# Designing a nanobody against the strands of a Vibrio deacylase

## The target and its site

The target is a deacylase from Vibrio, an enzyme of the class that removes acyl groups from other molecules. The sequence used here may be only one domain of it. The binder is a nanobody, a single antibody domain that makes most of its contacts through three loops, CDR1 to CDR3. Both chains are numbered sequentially.

Target sequence: MRAVVEVESLLFEGKEVTSIRAITGGFYRPQVELLQWVKEGDLLSVQTDAFGREVRRYLAPREGLVLSLNVEPMRATGALIVRLIH

Starting nanobody: QVQLQESGGGVVGPGGSLRLACAFSGRYSSNLIIAWFRQTPGEERDFVAAINWSSGVTSYGDFVEGRFTITRDNAKNTVNLQMNFLKPEDTADYYCAAIDILSEDDIDFYWGQGTQVTVSS

Predicted complex (target, then binder):
């Protein structure tokens, strides 16, 4: 399984934000906490089926600080699951 | 708008201590994060520590290894970084940043000008 990353570049005085969104609807379990600094390749979130079995892993595309995580485990396609600032 | 001013940088021997301060002012939301980053010339900046101003929740970079402590002083609108057991590799420019999370899709960032920390043998 390959992590999928949607990069959304937002420039505030030299800053960049990455928004990682659900590829498909389903259950999303964060593997990181707010304000955690992650490295490239770190596991950010796991999509599971209704029985908790892993179907997809989302990895950090580069290092950054975790600013947002999904509160509700059920996410529709395109809904935010993790936001990083670099 | 948030304005930031760092202070407390200086020169210290290995094993020594320094206390950095980040004073901030202006208009910000109830979800404001104050963070410290450091940078050496020619390298990307490293995350040092962060604190959520309202909740007091903290986070540290891996290299900190329990040596630094970030705290808040609500009365003075100041965030402090106590740095103990300093090593030569801690030599860097230390930057305070304010990260004001207005909504899921609306985040404002502000950077200070930095304060130099030098750990010399």
């Amino acid at each position: 399984m390959r992590a999928v990353v949607e990069v959304e570049s937002l420039l505030f005085e030299g800053k960049e934000v990455t928004s990682i969104r659900a590829i498909t609807g389903g259950f999303y379990r964060p593997q990181v906490e707010l304000l955690q600094w992650v490295k490239e390749g770190d596991l950010l979130s796991v999509q599971t089926d209704a029985f908790g079995r892993e179907v997809r892993r989302y990895l950090a595309p580069r290092e950054g600080l975790v600013l947002s995580l999904n509160v509700e485990p059920m996410r529709a396609t395109g809904a935010l699951i993790v936001r990083l600032i670099h | 708008q948030v304005q930031l001013q760092e202070s407390g940088g200086g020169v210290v021997g290995p094993g020594g201590s320094l206390r950095l301060a980040c004073a901030f002012s202006g208009r910000y939301s109830s979800n404001l994060i104050i963070a410290w980053f450091r940078q050496t010339p020619g390298e990307e900046r490293d995350f040092v520590a962060a604190i959520n101003w309202s909740s007091g929740v903290t986070s540290y970079g891996d290299f900190v290894e329990g040596r630094f402590t970030i705290t808040r002083d609500n009365a003075k609108n100041t965030v402090n970084l106590q740095m103990n057991f300093l090593k030569p590799e801690d030599t860097a420019d230390y930057y305070c940043a304010a990260i004001d999370i207005l909504s899921e899709d609306d985040i404002d960032f502000y950077w200070g000008q930095g304060t130099q920390v030098t750990v010399s043998s």

The site is mostly a set of strands. Greasy side chains of the target (Phe12, Val17, Leu35, Trp37, Leu65, Leu67, Ile85) lie among basic ones (Lys15, Arg21, Arg83), with Glu33, Arg75 and Leu80 in nearby loops.

In the starting pose, the binder's Ile33 (CDR1) and Ser59 (CDR2) met the target's Leu35, and framework residues Phe37 and Phe47 lay against Trp37. CDR3 supplied the rest: Ile99, Ile101 and Ile107 on Leu67, Glu104 and Asp105 near the arginines, and Phe109 in a pocket formed by Phe12, Val17 and Ile85. Two binder acids, Glu44 and Asp46, sat close to the target's Glu63, a pairing of like charges.

Everything below, poses and outcomes alike, comes from a structure prediction model, not from an experiment, and real binding may differ. Each step changed the best design so far, called the template.

## The CDR2 rim and the tip of CDR3

Step 1 was S59Q, in CDR2. The binder's Ser59 packed against the target's Leu35, and its side chain hydrogen-bonded to that residue's backbone. As a variant of the template, S59Q was predicted to be a weaker binder of the target, so Ser59 stayed. The model gave no reliable placement for the glutamine, so there are no new contacts to compare. Glutamine is also polar but longer, which suggests that space was the difficulty.

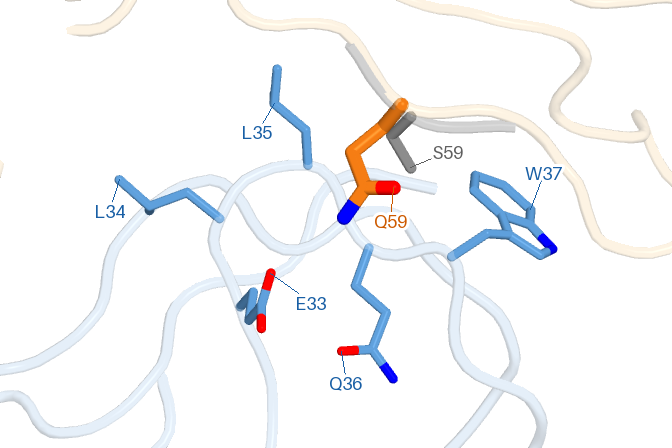
The S59Q mutation, with the old side chain in gray, the new one in orange and the target's Glu33, Leu34, Leu35, Gln36 and Trp37 in blue. Here and below, any dashes link polar atoms that lie close in one sampled model; a bond that most other predictions lack is treated as absent in the text.

Step 2 joined three mutations, N52V/S59D/E104K. The binder's Asn52 (CDR2) only grazed Leu35, and Ser59 held its place on that same leucine. Glu104, near the tip of CDR3, packed on the target's Leu80 and used its backbone to hydrogen-bond to Arg83. Summary for the trio: a predicted setback, and the template was kept. The pose was too uncertain to read contacts from. Placing a lysine near Arg75 and Arg83 invites charge repulsion, but the three changes came together and the blame cannot be divided.

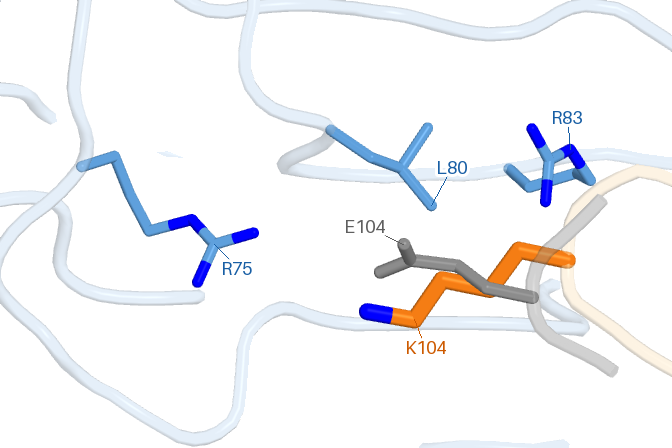
The E104K mutation, laid onto the earlier design's pose, near the target's Arg75, Leu80 and Arg83.

Step 3 was D105S, also in CDR3. The binder's Asp105 formed salt bridges with the target's Arg21 and Arg83. The mutation seemed not to matter for predicted binding, and the template stayed as it was. Ser105 only brushed Arg83, and both salt bridges were gone. One inference is that the salt bridges earned little overall, since charged groups must shed water before they can pair.

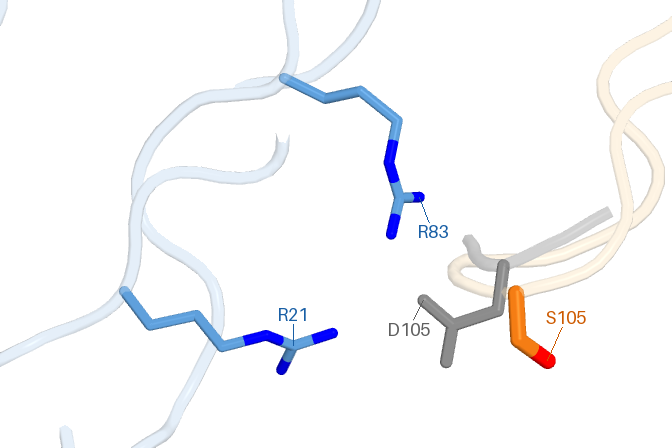
The D105S mutation beside the target's Arg21 and Arg83.

Step 4 was A50L/I99M/D105A. Ala50, in CDR2, had no steady contact with the target. Ile99 packed on the target's Leu67, and Asp105 again bridged to Arg21 and Arg83. As a variant of the template, the triple mutant was expected to be a weaker binder, and it was dropped. With no dependable pose, the contacts offer no explanation, and nothing here separates the larger residue at 50 from the changes at 99 and 105.

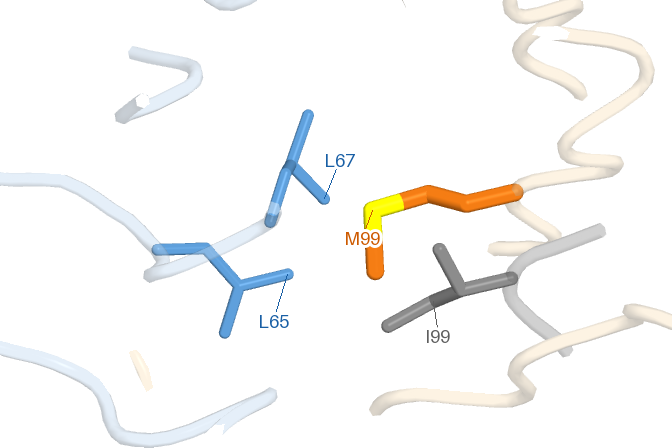
The I99M mutation near the target's Leu65 and Leu67.

Step 5 was S54A, in a part of CDR2 where the binder's Ser54 made no steady contact with the target. Summary for S54A: a neutral change by prediction, and it was not carried forward. Ala54 made no steady contact either, which fits the result. Elsewhere in the pose, Glu104 gained a salt bridge with the target's Arg75, while Phe37 lost Trp37 and Glu44 was no longer close to Glu63. Those shifts came with no predicted gain or loss.

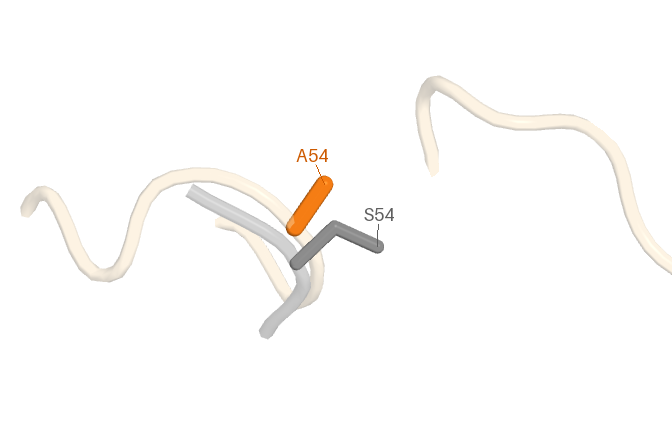
The S54A mutation, with no target residue close enough to be drawn.

## The Leu35 patch and the arms of CDR3

Step 6 was I33V, in CDR1, where the binder's Ile33 packed on the target's Leu35. The mutation seemed neither to help nor to hurt predicted binding, and Ile33 was retained. Val33 packed on the same leucine. Valine is slightly smaller but just as greasy, and it branches at the same point next to the backbone, which probably explains why it could stand in.

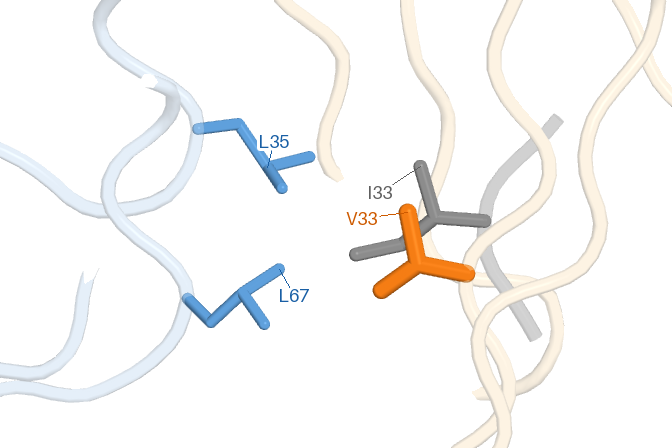
The I33V mutation near the target's Leu35 and Leu67.

Step 7 was E104L. Glu104 still lay on the target's Leu80, with its backbone hydrogen-bonded to Arg83. As a variant of the template, E104L was predicted to be an equally effective binder, so the template did not change. Leu104 kept both contacts. The hydrogen bond belongs to the backbone and can survive a change of side chain, and leucine suits a greasy neighbor such as Leu80. Phe37 again lost Trp37, and Glu44 moved away from Glu63.

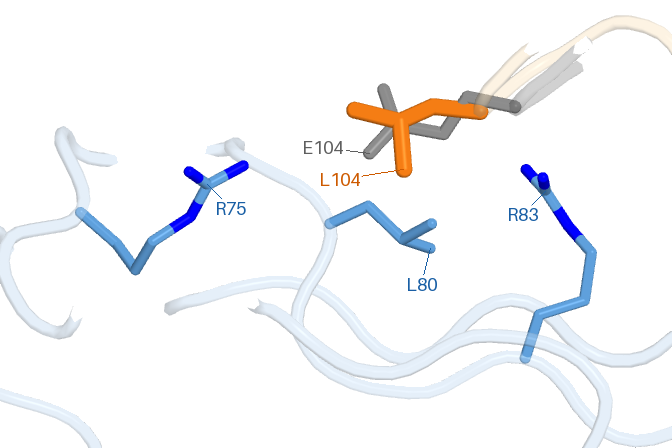
The E104L mutation beside the target's Arg75, Leu80 and Arg83.

Step 8 was D105G, which removed the side chain that reached the target's Arg21 and Arg83. Summary for D105G: a setback, according to the prediction, and Asp105 stayed. No trustworthy pose came with it. Serine had been tolerated here without the salt bridges, so losing the charge is not a sufficient explanation. Glycine also makes a loop more flexible, and that may be the difference.

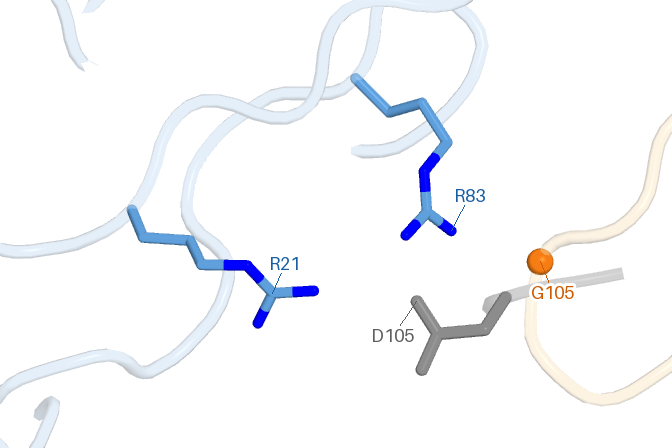
The D105G mutation beside the target's Arg21 and Arg83.

Step 9 was S59K, back at the small CDR2 residue that packed on the target's Leu35 and hydrogen-bonded to its backbone. The mutation seemed to hurt predicted binding, and it was set aside. The lysine could not be placed with confidence. It is much longer than serine and carries a charge, a doubtful match for a spot against a leucine.

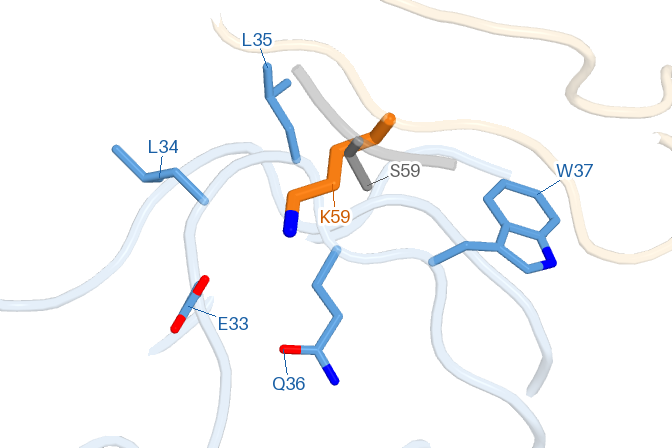
The S59K mutation near the target's Glu33, Leu34, Leu35, Gln36 and Trp37.

Step 10 was I33L/S59F/Y110G. Ile33 and Ser59 both packed on the target's Leu35, with Ser59 adding its hydrogen bond, while Tyr110 in CDR3 had no steady contact. As a variant of the template, this combination was predicted to be a weaker binder, and none of it was kept. The pose was again unreliable. Phenylalanine is far bulkier than serine and cannot replace its hydrogen bond, but the other two changes may have contributed.

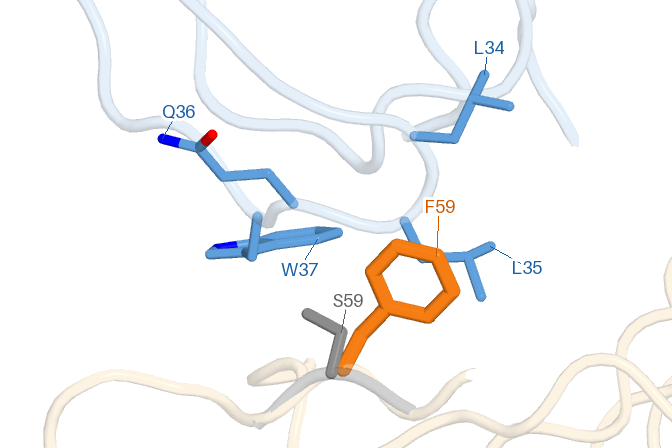
The S59F mutation, laid onto the earlier design's pose, near the target's Leu34, Leu35, Gln36 and Trp37.

## The base of CDR3 and its neighbors

Step 11 was F109L. The binder's Phe109 packed on the target's Phe12, Val17 and Ile85. Summary for F109L: a large predicted improvement, and Leu109 became part of the template. The contacts do not make the reason obvious. Leu109 packed only on Ile85, Phe37 lost Trp37, and Asp105 lost its salt bridge with Arg83. Glu104 gained one with Arg75, but the same gain had appeared with S54A and brought no predicted benefit. Perhaps a smaller side chain without a ring simply fitted this place with less strain.

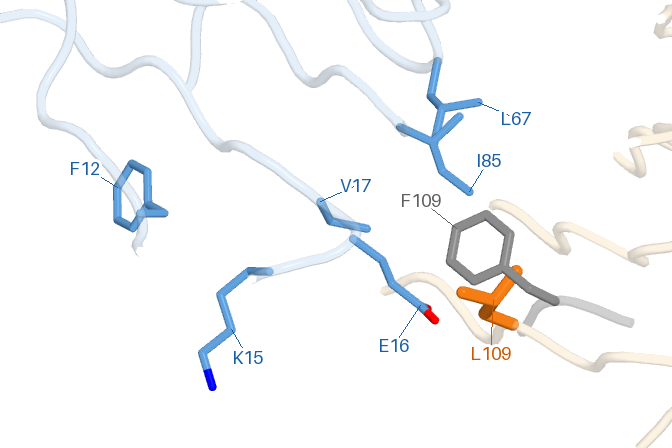
The F109L mutation among the target's Phe12, Lys15, Glu16, Val17, Leu67 and Ile85.

Step 12, on the template now carrying Leu109, was N52I/I101L/E104W. Asn52 grazed the target's Leu35 and Ile101 packed on Leu67. Glu104 bridged to Arg75, lay on Leu80 and hydrogen-bonded to Arg83 through its backbone. The trio seemed to hurt predicted binding, and the template was kept. Yet the contacts looked fuller: Ile52 packed on Leu35, Leu101 stayed on Leu67, and Trp104 covered Asn70, Arg75 and Leu80 with its backbone bond intact. Tryptophan did give up the charge that had paired with Arg75, though the result cannot be pinned on any one change.

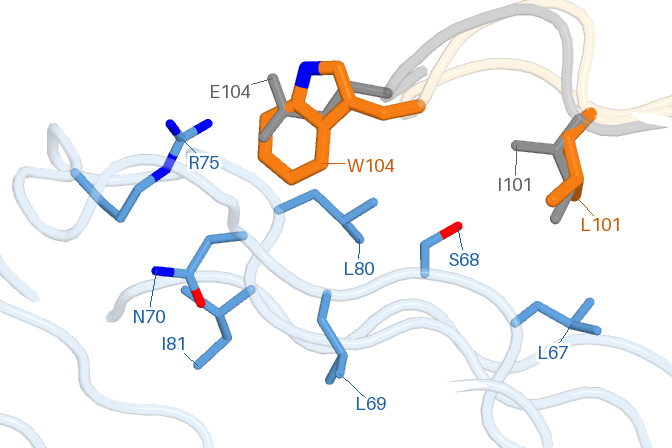
The E104W and I101L mutations near the target's Leu67, Ser68, Leu69, Asn70, Arg75, Leu80 and Ile81.

Step 13 was S59Y, replacing the serine that packed on the target's Leu35 and bonded to its backbone. As a variant of the template, S59Y was predicted to be a much weaker binder, and Ser59 stayed. No dependable pose was found. Tyrosine has a hydroxyl group, as serine does, but carries it on a large ring, so bulk is the likelier problem.

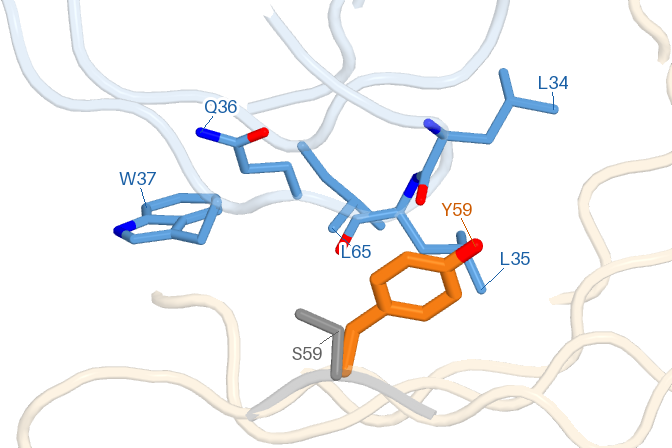
The S59Y mutation, laid onto the earlier design's pose, near the target's Leu34, Leu35, Gln36, Trp37 and Leu65.

Step 14 was I101M, in CDR3, where the binder's Ile101 packed on the target's Leu67. Summary for I101M: a setback in the prediction, and Ile101 remained. Met101 still packed on Leu67, so the contact itself was not lost. Methionine is longer and more flexible, and holding it still on a strand may cost more than holding isoleucine.

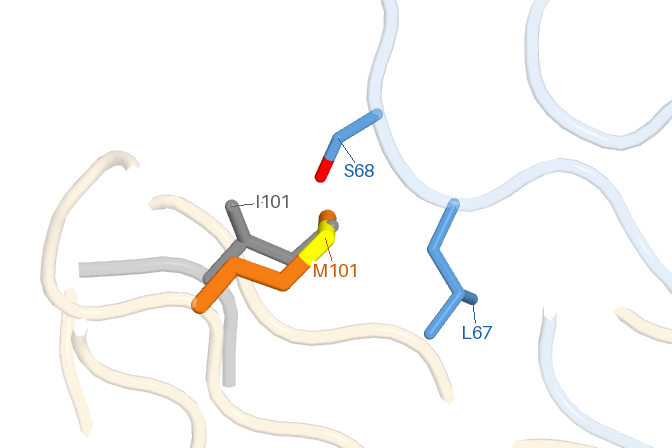
The I101M mutation near the target's Leu67 and Ser68.

Step 15 was N52V, alone this time, at the CDR2 position that only grazed the target's Leu35. The mutation seemed to hurt predicted binding, and Asn52 was kept. Val52 actually packed on Leu35, so more contact did not mean a better design. A branched, greasy side chain may crowd this spot.

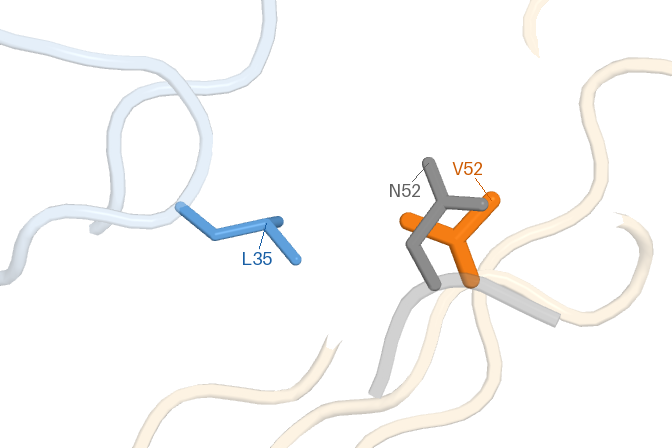
The N52V mutation near the target's Leu35.

Step 16 was I107L. In the template, the binder's Ile107 packed on the target's Val17 and Arg83. As a variant of the template, I107L was predicted to be a stronger binder, and Leu107 was carried forward beside Leu109. The listed contacts were the same before and after, so they do not explain the gain. The two side chains are equal in size and differ only in where they branch, so a subtle matter of fit is the most that can be inferred.

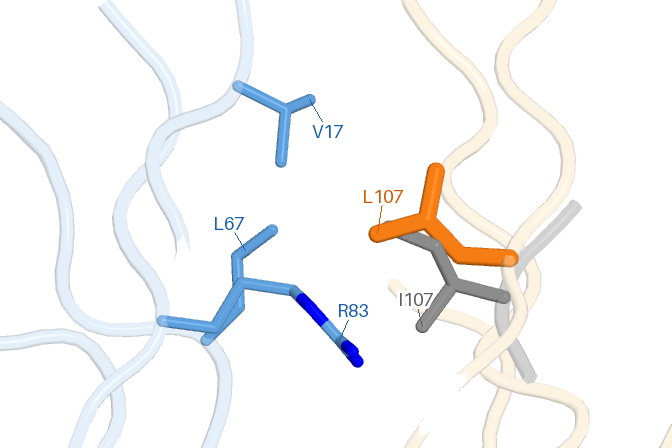
The I107L mutation near the target's Val17, Leu67 and Arg83.

Step 17 was I33L, tested singly at the CDR1 residue that packed on the target's Leu35. Summary for I33L: a predicted setback, and Ile33 stayed. Leu33 still packed on Leu35. Valine, which had been tolerated, shares isoleucine's branch next to the backbone, and leucine does not. That difference in shape may matter here.

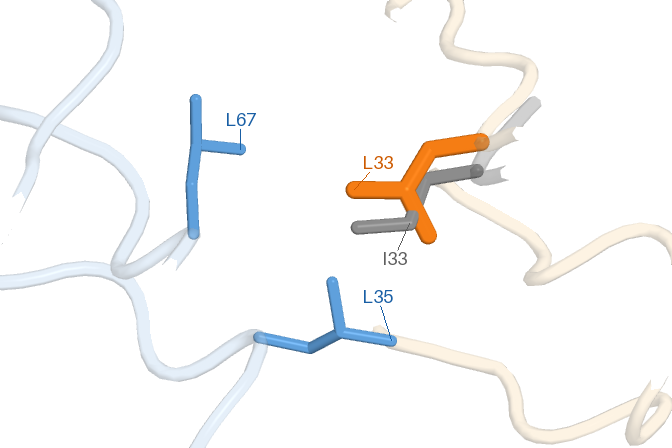
The I33L mutation near the target's Leu35 and Leu67.

Step 18 was N52G/V57K/L102P. Asn52 and Val57, both in CDR2, grazed the target's Leu35, while Leu102 in CDR3 had no steady contact. The combination seemed to help predicted binding, and all three mutations entered the template. Lys57 formed a salt bridge with the target's Glu33 and packed on Leu35. Gly52 still only grazed Leu35, Pro102 touched nothing steadily, and Leu109 moved off Glu16. The new pairing of opposite charges is a plausible source of the gain, but the three were never separated.

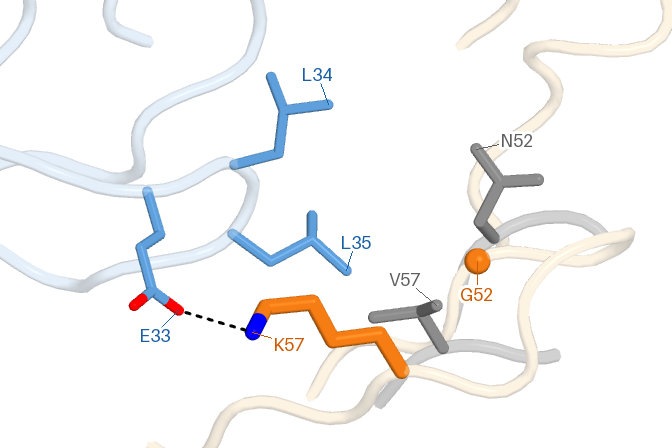
The V57K and N52G mutations near the target's Glu33, Leu34 and Leu35.

## The best design

The best design was the product of step 18. It differs from the starting nanobody by N52G, V57K, L102P, I107L and F109L, and it was predicted to be a far stronger binder than the start.

Best design: QVQLQESGGGVVGPGGSLRLACAFSGRYSSNLIIAWFRQTPGEERDFVAAIGWSSGKTSYGDFVEGRFTITRDNAKNTVNLQMNFLKPEDTADYYCAAIDIPSEDDLDLYWGQGTQVTVSS

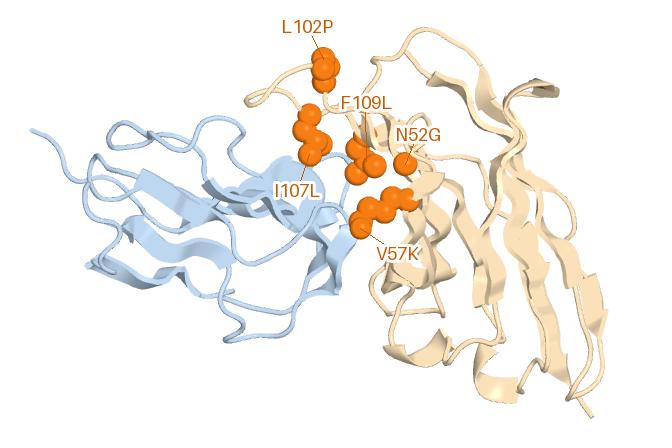
The whole complex, with the target in pale blue, the binder in pale orange and the side chains that differ from the start as orange spheres.

## What this target wants from a binder

The predictions favor a binder that lays compact, greasy side chains along the strands. On the target's Leu35, position 33 favored isoleucine or valine over leucine. On Leu67, isoleucine at 101 was preferred to methionine, and Ile99 stayed in place, though its only replacement was tried in company. Near Phe12 and Val17, leucine was favored at both 107 and 109, where it packs in the final pose. Phe47 supports this surface from the framework, against Trp37 and Leu65.

Position 59 calls for something small and polar. Serine packs on Leu35 and bonds to its backbone, and glutamine, lysine and tyrosine were each predicted to be worse. Aspartate and phenylalanine appeared only in losing combinations.

Charge is best matched to its surroundings. Lysine at 57 can pair with the target's Glu33, and in the final pose Asp62 pairs with Lys39 and Glu104 with Arg75. The salt bridge at 104 looks optional, since leucine did equally well there in the original template. At 105, serine could replace aspartate in that same template, but glycine could not.

The things to avoid are bulk at 59, a branched greasy residue at 52, and the assumption that more contacts make a better binder. Valine at 52 gained contact and was predicted to be worse, while leucine at 109 first lost contacts and was predicted to be far better.